# Designing a minibinder for a phosphohistidine phosphatase

The target is phosphohistidine phosphatase from Flavobacteriaceae.

Target sequence: MKNLILVRHAKSSWEYDVRDFDRPLKSRGKNDAITVAERFKTSGLLPDLIMTSGANRAKTTAELFNKTLKIPNDRFVVTNELYDFSGGAVMHAITSCDNAVTTLMVFGHNHALTYLANSLGDRGIDNVPTSGLVSIAFNVDNWQDINTNTGKTMLTLFPKDIRTP

Starting binder sequence: HHLSEEEISDEVSDFIDRLWLRLKLLMMKIGGSHSEFLNKMFAQKEIDQDRNEHLPPAERIRLAQEQMARSFAEFLELIASQ

Backbone model:
């Protein structure tokens, strides 16, 4: 059994004169990330490994999640392989994951994440919003055995669905 | 009850993202996987979408559709050259 948790980075700011890679989160984005992380913790599922894109908005989202999840630093990896918008490099990172890892949490970018959520899971998802989380379970022994339609979508946590009207 | 300006902006962003997904699926159906093209296209789409977030909803949608049309035309030229 392998568990894959896909998280789209939180809403970011364009108000600073910085490169795209360096753009920070908006305050609203930080609040959404914290809200999703706290709701995710109630699921009882805890990642063995966190991997994040090196882009500031993704890394900061992962750091905010980890304030709640408290995964040790040696199980928190920053890699530019996840600075991928189409899905190929993200898929390669997932299938290359060490098989000792049971639950992998990945922070990255759309449309890689929406594409992979639909490709790998069994539930149609029109879009993964910023701070959106999708958890997919796979009945496989190895990460390289993950493929199209081999997963079951177990949980979606999107900020607008969590907020009370 | 009606949505706040921020909630409307989020719905517009969600709508634009859904249109891009449909375009991606069409492009893959027509020409197969072109990872480098798609990655460049979506990187630029994310930049433009965040840069335009302050504009009125109708303007944001119009600009996104223009970008989609240009990207699709470029994709068709790419596959025709192969």

Every structure here, and every gain or loss in binding, is a computed estimate rather than a measurement.

## Met28 to Arg, Leu38 to Val

Should I expect arginine in place of the binder's Met28, with valine in place of Leu38, to boost binding?

Prediction: No, expect a decline. Met28, on the binder's first helix, rests against the target's Tyr115, which arginine only grazes. Valine, on the second helix, sits closer to target Ser86, but binder Lys24 leaves Tyr115 and binder Lys45 leaves target His111. Poorer cover of these rings may explain the loss. The starting binder remains the working design.

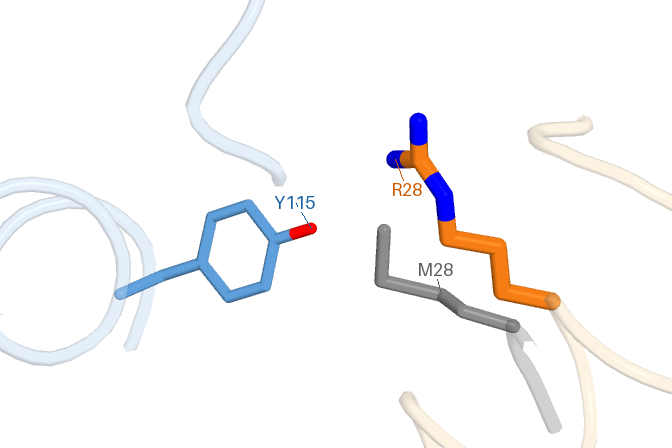
Arginine in place of Met28 near target Tyr115, with the old side chain gray, the new one orange and target residues blue. In every panel, a dashed line is a polar contact in that particular model; a bond that most other predictions lack is treated as absent in the text.

## Asp10 to Tyr, Phe42 to Tyr

How would you rate tyrosine in place of both Asp10 and Phe42?

Prediction: Very harmful, most likely. The variant has no reliable placement on the target. Asp10, on the first helix, normally forms salt bridges with target Lys11 and Arg28, which neutral tyrosine cannot do. Phe42, on the second, lies against target Phe85 and His111, where an added hydroxyl might fit poorly. Neither mutation is kept.

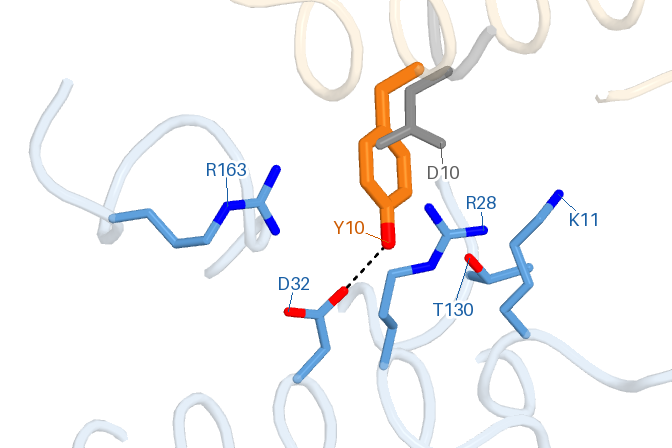
Tyrosine in place of Asp10, with target Lys11, Arg28 and Arg163.

## Asp10 to Trp, Arg51 to Leu

Is the variant with tryptophan in place of Asp10 and leucine in place of Arg51 a stronger binder than the working design?

Prediction: No, much weaker. Tryptophan leans on target Lys160 but gives up the salt bridges to Lys11 and Arg28, and binder Arg60 ends up near the like-charged Lys11. Leucine preserves the contact with target Trp14, so the lost acid is the likelier cause. Both are dropped.

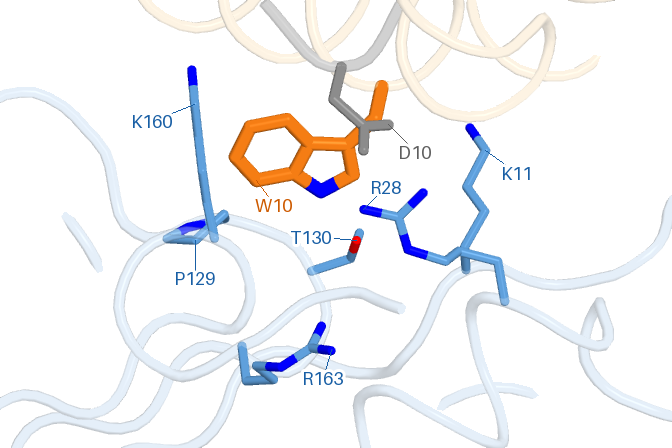
Tryptophan in place of Asp10, with target Lys11, Arg28 and Lys160.

## Asp14 to Glu, Asp17 to Glu, Leu38 to Met

Would you expect glutamate in place of Asp14 and Asp17, with methionine in place of Leu38, to loosen the binder's hold?

Prediction: Yes, it loosens. Glu14 keeps the hydrogen bond to target Asn127. Glu17 keeps the salt bridge to target Arg8 but moves its hydrogen bond from Asn127 to Asn110, while methionine settles against target Ser86. These modest changes do not clearly explain the decline. The working design stands.

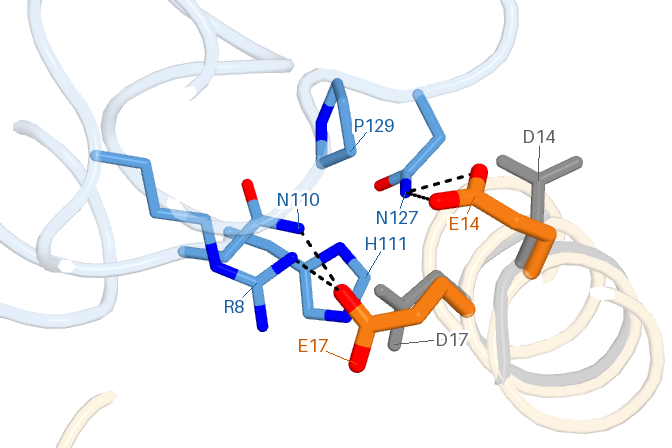
Glutamate in place of Asp17 and Asp14, with target Arg8, Asn110, His111 and Asn127.

## Asp10 to Gly, Lys45 to Phe

Should I expect glycine in place of Asp10 and phenylalanine in place of Lys45 to boost binding?

Prediction: No, expect a steep decline. No dependable complex emerges. Glycine removes the acid facing target Lys11 and Arg28 and tends to destabilize helices. Phenylalanine removes a positive charge near target Arg8, but cannot make the lysine's hydrogen bond to His111. Either could be responsible, and both are discarded.

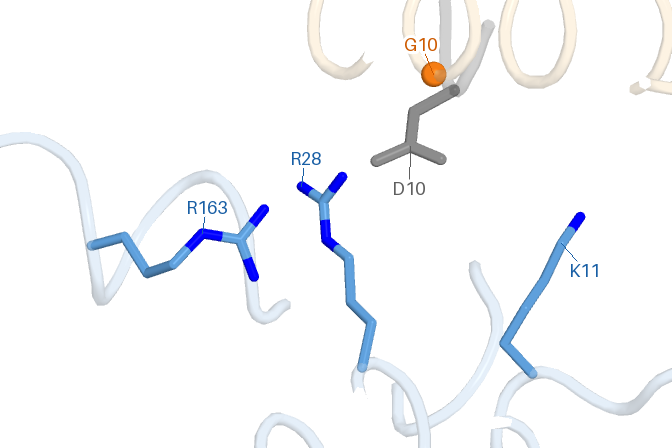
Glycine in place of Asp10, with target Lys11, Arg28 and Arg163.

## Asp17 to Gln, Leu21 to Val, Lys45 to Ala

How would you rate glutamine in place of Asp17, valine in place of Leu21 and alanine in place of Lys45?

Prediction: Very harmful, most likely. Glutamine still touches target Asn127 but loses the hydrogen bond to it and the salt bridge to Arg8. Valine meets target His111 instead of Thr114, and alanine makes no lasting contact. Binder Trp20 and Lys24 also lose their contacts, suggesting that the middle of the interface comes loose. None is retained.

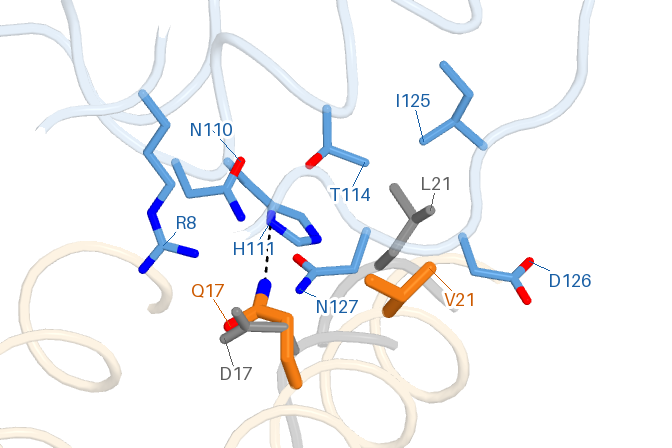
Glutamine in place of Asp17 and valine in place of Leu21, with target Arg8, His111, Thr114 and Asn127.

## Asp17 to Thr, Ser35 to Asp

Is the variant with threonine in place of Asp17 and aspartate in place of Ser35 a stronger binder?

Prediction: No, far weaker. Threonine keeps only a contact with target Asn127, and Asp35 loses the serine's light touch on target Ser86. The binder shifts, its Asp14 trading Asn127 for target Lys160. As with glutamine, an uncharged residue 17 leaves Arg8 without that partner, which plausibly contributes. The working design is unchanged.

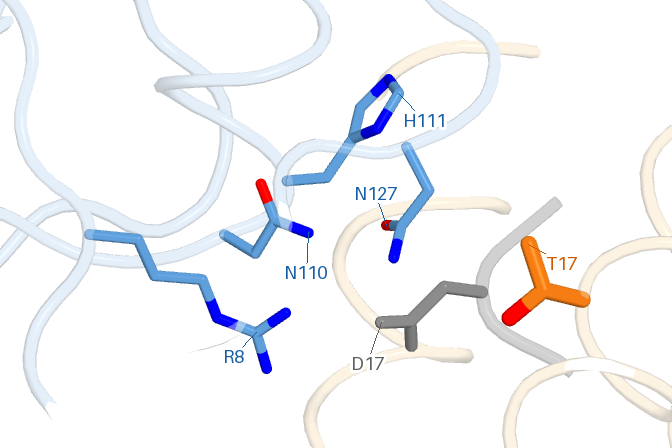
Threonine in place of Asp17, with target Arg8, His111 and Asn127.

## Arg18 to Lys, Leu38 to Thr, Asn39 to Leu

Would you expect lysine in place of Arg18, threonine in place of Leu38 and leucine in place of Asn39 to loosen the hold?

Prediction: Yes, considerably. How this variant would dock is uncertain. In the working design, Arg18 lies against target Asp126, Leu38 brushes Ser86, and Asn39 hydrogen-bonds to the backbone of Phe85 and Ser86. A leucine side chain cannot bond to that loop, making it a suspect among the three. All are set aside.

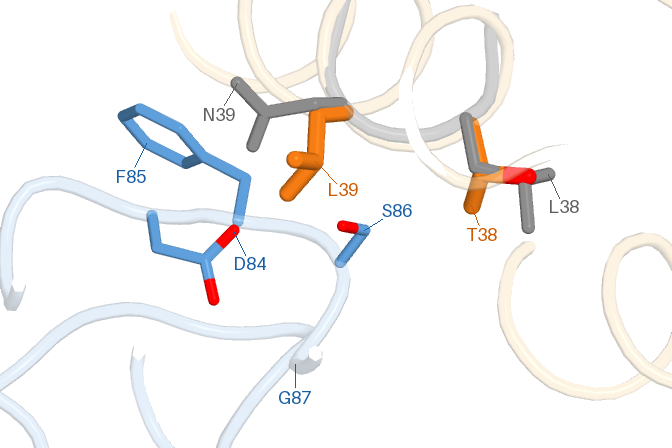
Leucine in place of Asn39 and threonine in place of Leu38, laid onto the working design's pose beside target Asp84, Phe85 and Ser86.

## Arg18 to Pro, Ala43 to Val

Should I expect proline in place of Arg18 and valine in place of Ala43 to boost binding?

Prediction: No, expect a decline. Proline touches target Asn127 as well as Asp126, and valine reaches Asp20 as well as Phe85. However, binder Lys45, Glu46 and Ile47 lose packing against target His111, Phe85 and Asp20, respectively. Proline may strain the first helix, or valine may crowd its neighbors. Neither carries forward.

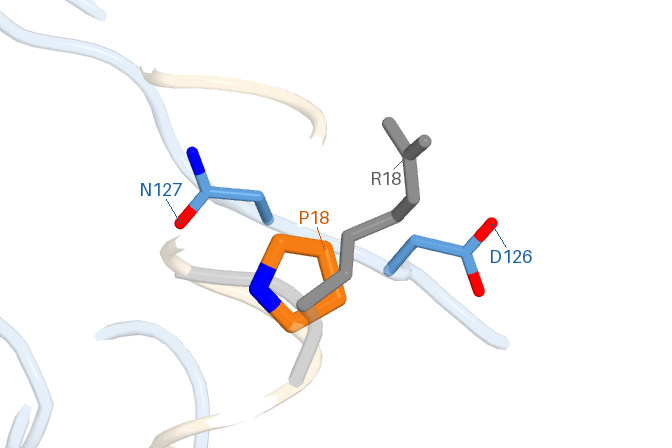
Proline in place of Arg18, with target Asp126 and Asn127.

## Trp20 to Phe, Lys45 to Asn, Glu46 to Gln

How would you rate phenylalanine in place of Trp20, asparagine in place of Lys45 and glutamine in place of Glu46?

Prediction: Very harmful, most likely. Phenylalanine takes over the packing on target His111, but Asn45 falls out of contact. Gln46 offers target Arg8 a hydrogen bond where glutamate made a salt bridge, and it leaves Phe85. Neutralizing a partner of Arg8 may again be costly. The variant is dropped.

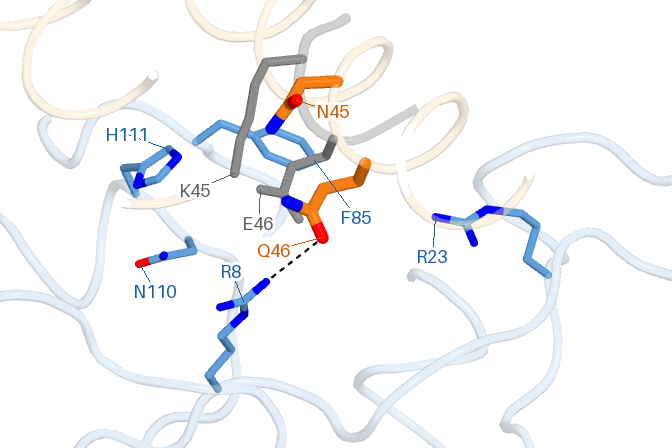
Glutamine in place of Glu46 and asparagine in place of Lys45, with target Arg8, Phe85 and His111.

## Trp20 to Phe, Leu21 to Tyr

Is the variant with phenylalanine in place of Trp20 and tyrosine in place of Leu21 a stronger binder?

Prediction: Yes, stronger. Leu21 reaches only target Thr114, whereas tyrosine spans Thr114 and Tyr115 and hydrogen-bonds to Asn118. A ring with a polar tip seems well matched to this target helix. Phe20 only skims target His111, so tyrosine is the likelier source of the gain, though it is never tried alone. Both mutations enter the working design.

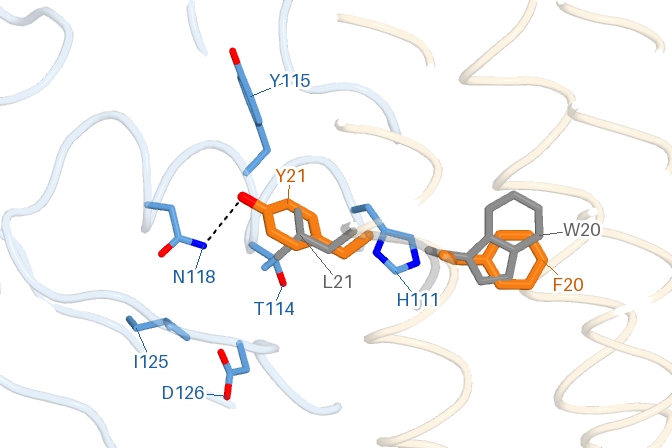
Tyrosine in place of Leu21 and phenylalanine in place of Trp20, with target His111, Thr114, Tyr115 and Asn118.

## Arg18 to Tyr, Glu46 to His, Arg51 to Gln

Would you expect tyrosine in place of Arg18, histidine in place of Glu46 and glutamine in place of Arg51 to loosen the hold?

Prediction: Yes, greatly. The model cannot place this variant with confidence. In the working design, Arg18 now forms a salt bridge with target Asp126, Glu46 pairs with Arg8, and Arg51 rests on Trp14. Removing the charges behind those pairings probably hurts. None of the mutations stays.

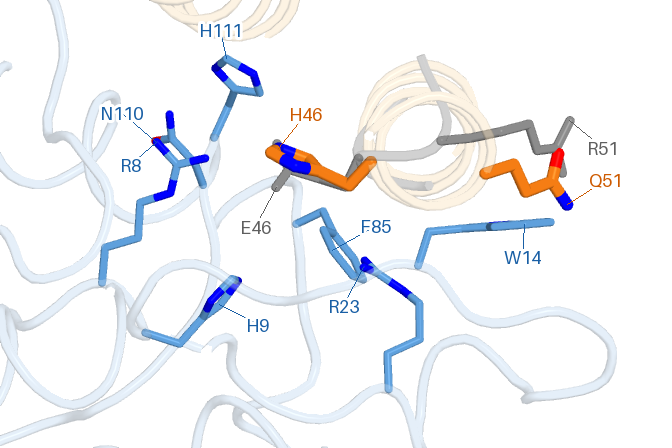
Histidine in place of Glu46 and glutamine in place of Arg51, laid onto the working design's pose beside target Arg8, Trp14 and Phe85.

## Asp14 to Thr, Met28 to His, Asn39 to Thr

Should I expect threonine in place of Asp14 and Asn39, with histidine in place of Met28, to boost binding?

Prediction: No, expect a large decline. Thr14 loses the hydrogen bond to target Asn127, His28 comes away from Tyr115, and Thr39 no longer bonds to the backbone of Phe85 and Ser86. Threonine is polar but perhaps too short for these jobs. The blame cannot be divided, and the working design stands.

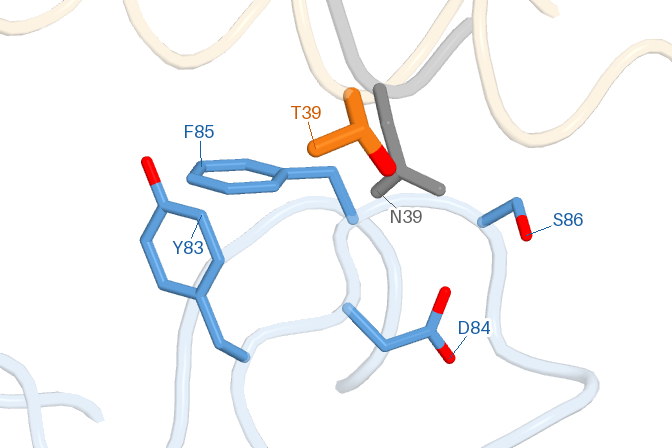
Threonine in place of Asn39, with target Asp84, Phe85 and Ser86.

## Arg18 to Ser, Asn39 to Val, Lys45 to Phe

How would you rate serine in place of Arg18, valine in place of Asn39 and phenylalanine in place of Lys45?

Prediction: Very harmful, most likely. Serine touches target Asp126 without a salt bridge, and valine forfeits the hydrogen bonds to the Phe85 and Ser86 backbone. Phe45 packs against target His111 instead of hydrogen-bonding to it and removes a like charge near Arg8, but this apparently cannot compensate. All three are discarded.

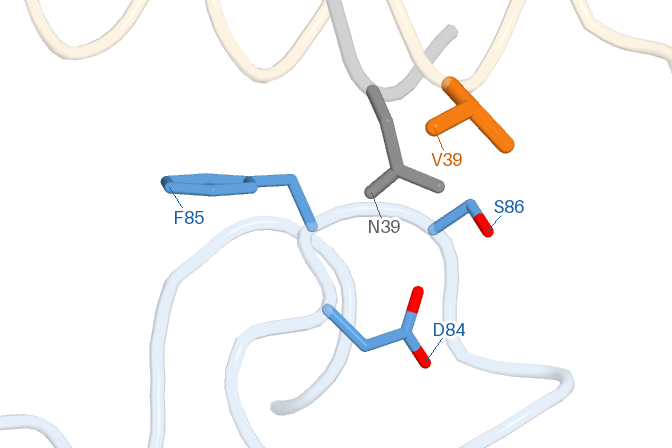
Valine in place of Asn39, with target Asp84, Phe85 and Ser86.

## Glu6 to Asp, Lys24 to Tyr, Phe42 to Leu

Is the variant with aspartate in place of Glu6, tyrosine in place of Lys24 and leucine in place of Phe42 a stronger binder?

Prediction: Yes, stronger. Asp6 keeps the salt bridge to target Arg28, and Leu42 still fits against Phe85 and His111. Tyr24 gives up the lysine's hydrogen bond to His111 but keeps the one to the Ser86 backbone, and its ring nestles among Ser86, His111 and Tyr115. Binder Tyr21 now reaches His111, while Glu46 gains bonds to target His9 and Arg57. The fuller packing and added bonds may both help, and all three mutations join the working design.

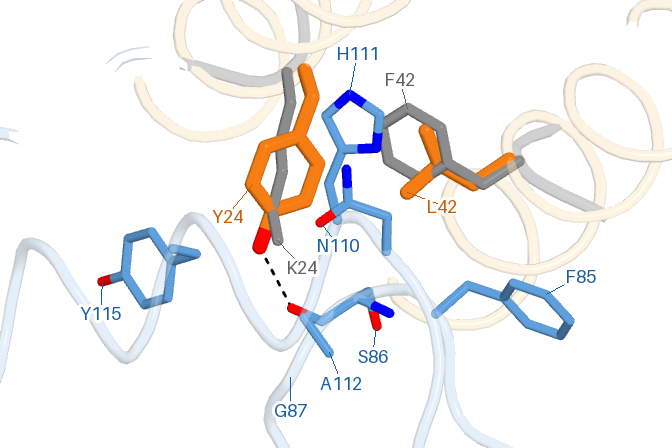
Tyrosine in place of Lys24 and leucine in place of Phe42, with target Phe85, Ser86, His111 and Tyr115.

## Tyr21 to Pro, Met28 to Ser

Would you expect proline in place of Tyr21 and serine in place of Met28 to loosen the hold?

Prediction: Yes, sharply. Proline retains target His111 but loses Thr114, Tyr115 and the hydrogen bond to Asn118, and it may kink the helix. Ser28 and binder Tyr24 and Leu25 also fail to hold Tyr115. Uncovering that ring probably contributes, and neither mutation is kept.

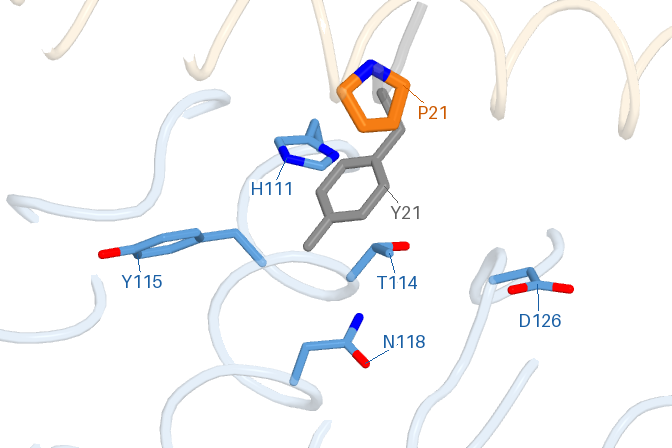
Proline in place of Tyr21, with target His111, Thr114, Tyr115 and Asn118.

## What this target wants from a binder

The best design carries Asp6, Phe20, Tyr21, Tyr24 and Leu42. It is predicted to bind far better than the starting binder, with a confidently modelled interface.

Final sequence: HHLSEDEISDEVSDFIDRLFYRLYLLMMKIGGSHSEFLNKMLAQKEIDQDRNEHLPPAERIRLAQEQMARSFAEFLELIASQ

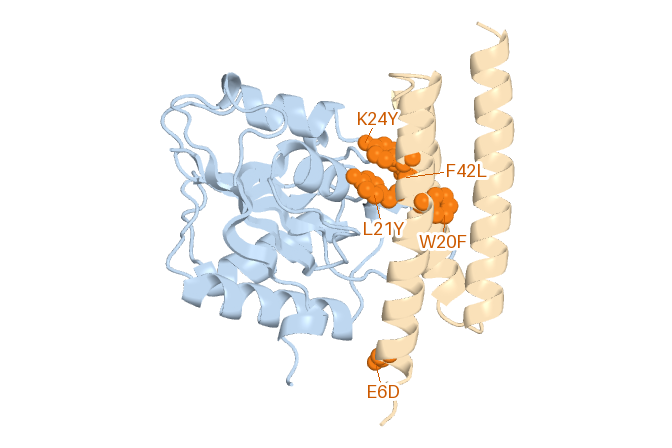
The final complex, with the target pale blue, the binder pale orange and the side chains that differ from the start as orange spheres.

Because mutations always come in groups, lessons about single positions are inferences. The predictions favor a core of tyrosines at binder positions 21 and 24, whose rings cover target His111 and Tyr115 while they hydrogen-bond to Asn118 and the Ser86 backbone. Nonpolar Leu25 and Met28 complete the cover of Tyr115, and Leu42 and Ala43 meet target Phe85.

Around that core, they favor acids facing the target's positive residues: binder Asp17 and Glu46 for Arg8, Asp6 and Asp10 for Arg28, and Glu11, Asp50 and Glu53 for the other nearby lysines and arginines. They also favor binder Arg18 opposite target Asp126, Asp14 bonding to Asn127, and Asn39 bonding to the loop from Asp84 to Ser86.

The predictions argue against neutralizing binder positions 10, 17 or 46, replacing the amide at 39, putting polar residues at 28, or introducing proline or glycine into the first helix. Binder Lys45 remains unresolved: it sits near the like-charged target Arg8, yet every variant that replaces it, always alongside other mutations, is predicted to bind much more weakly.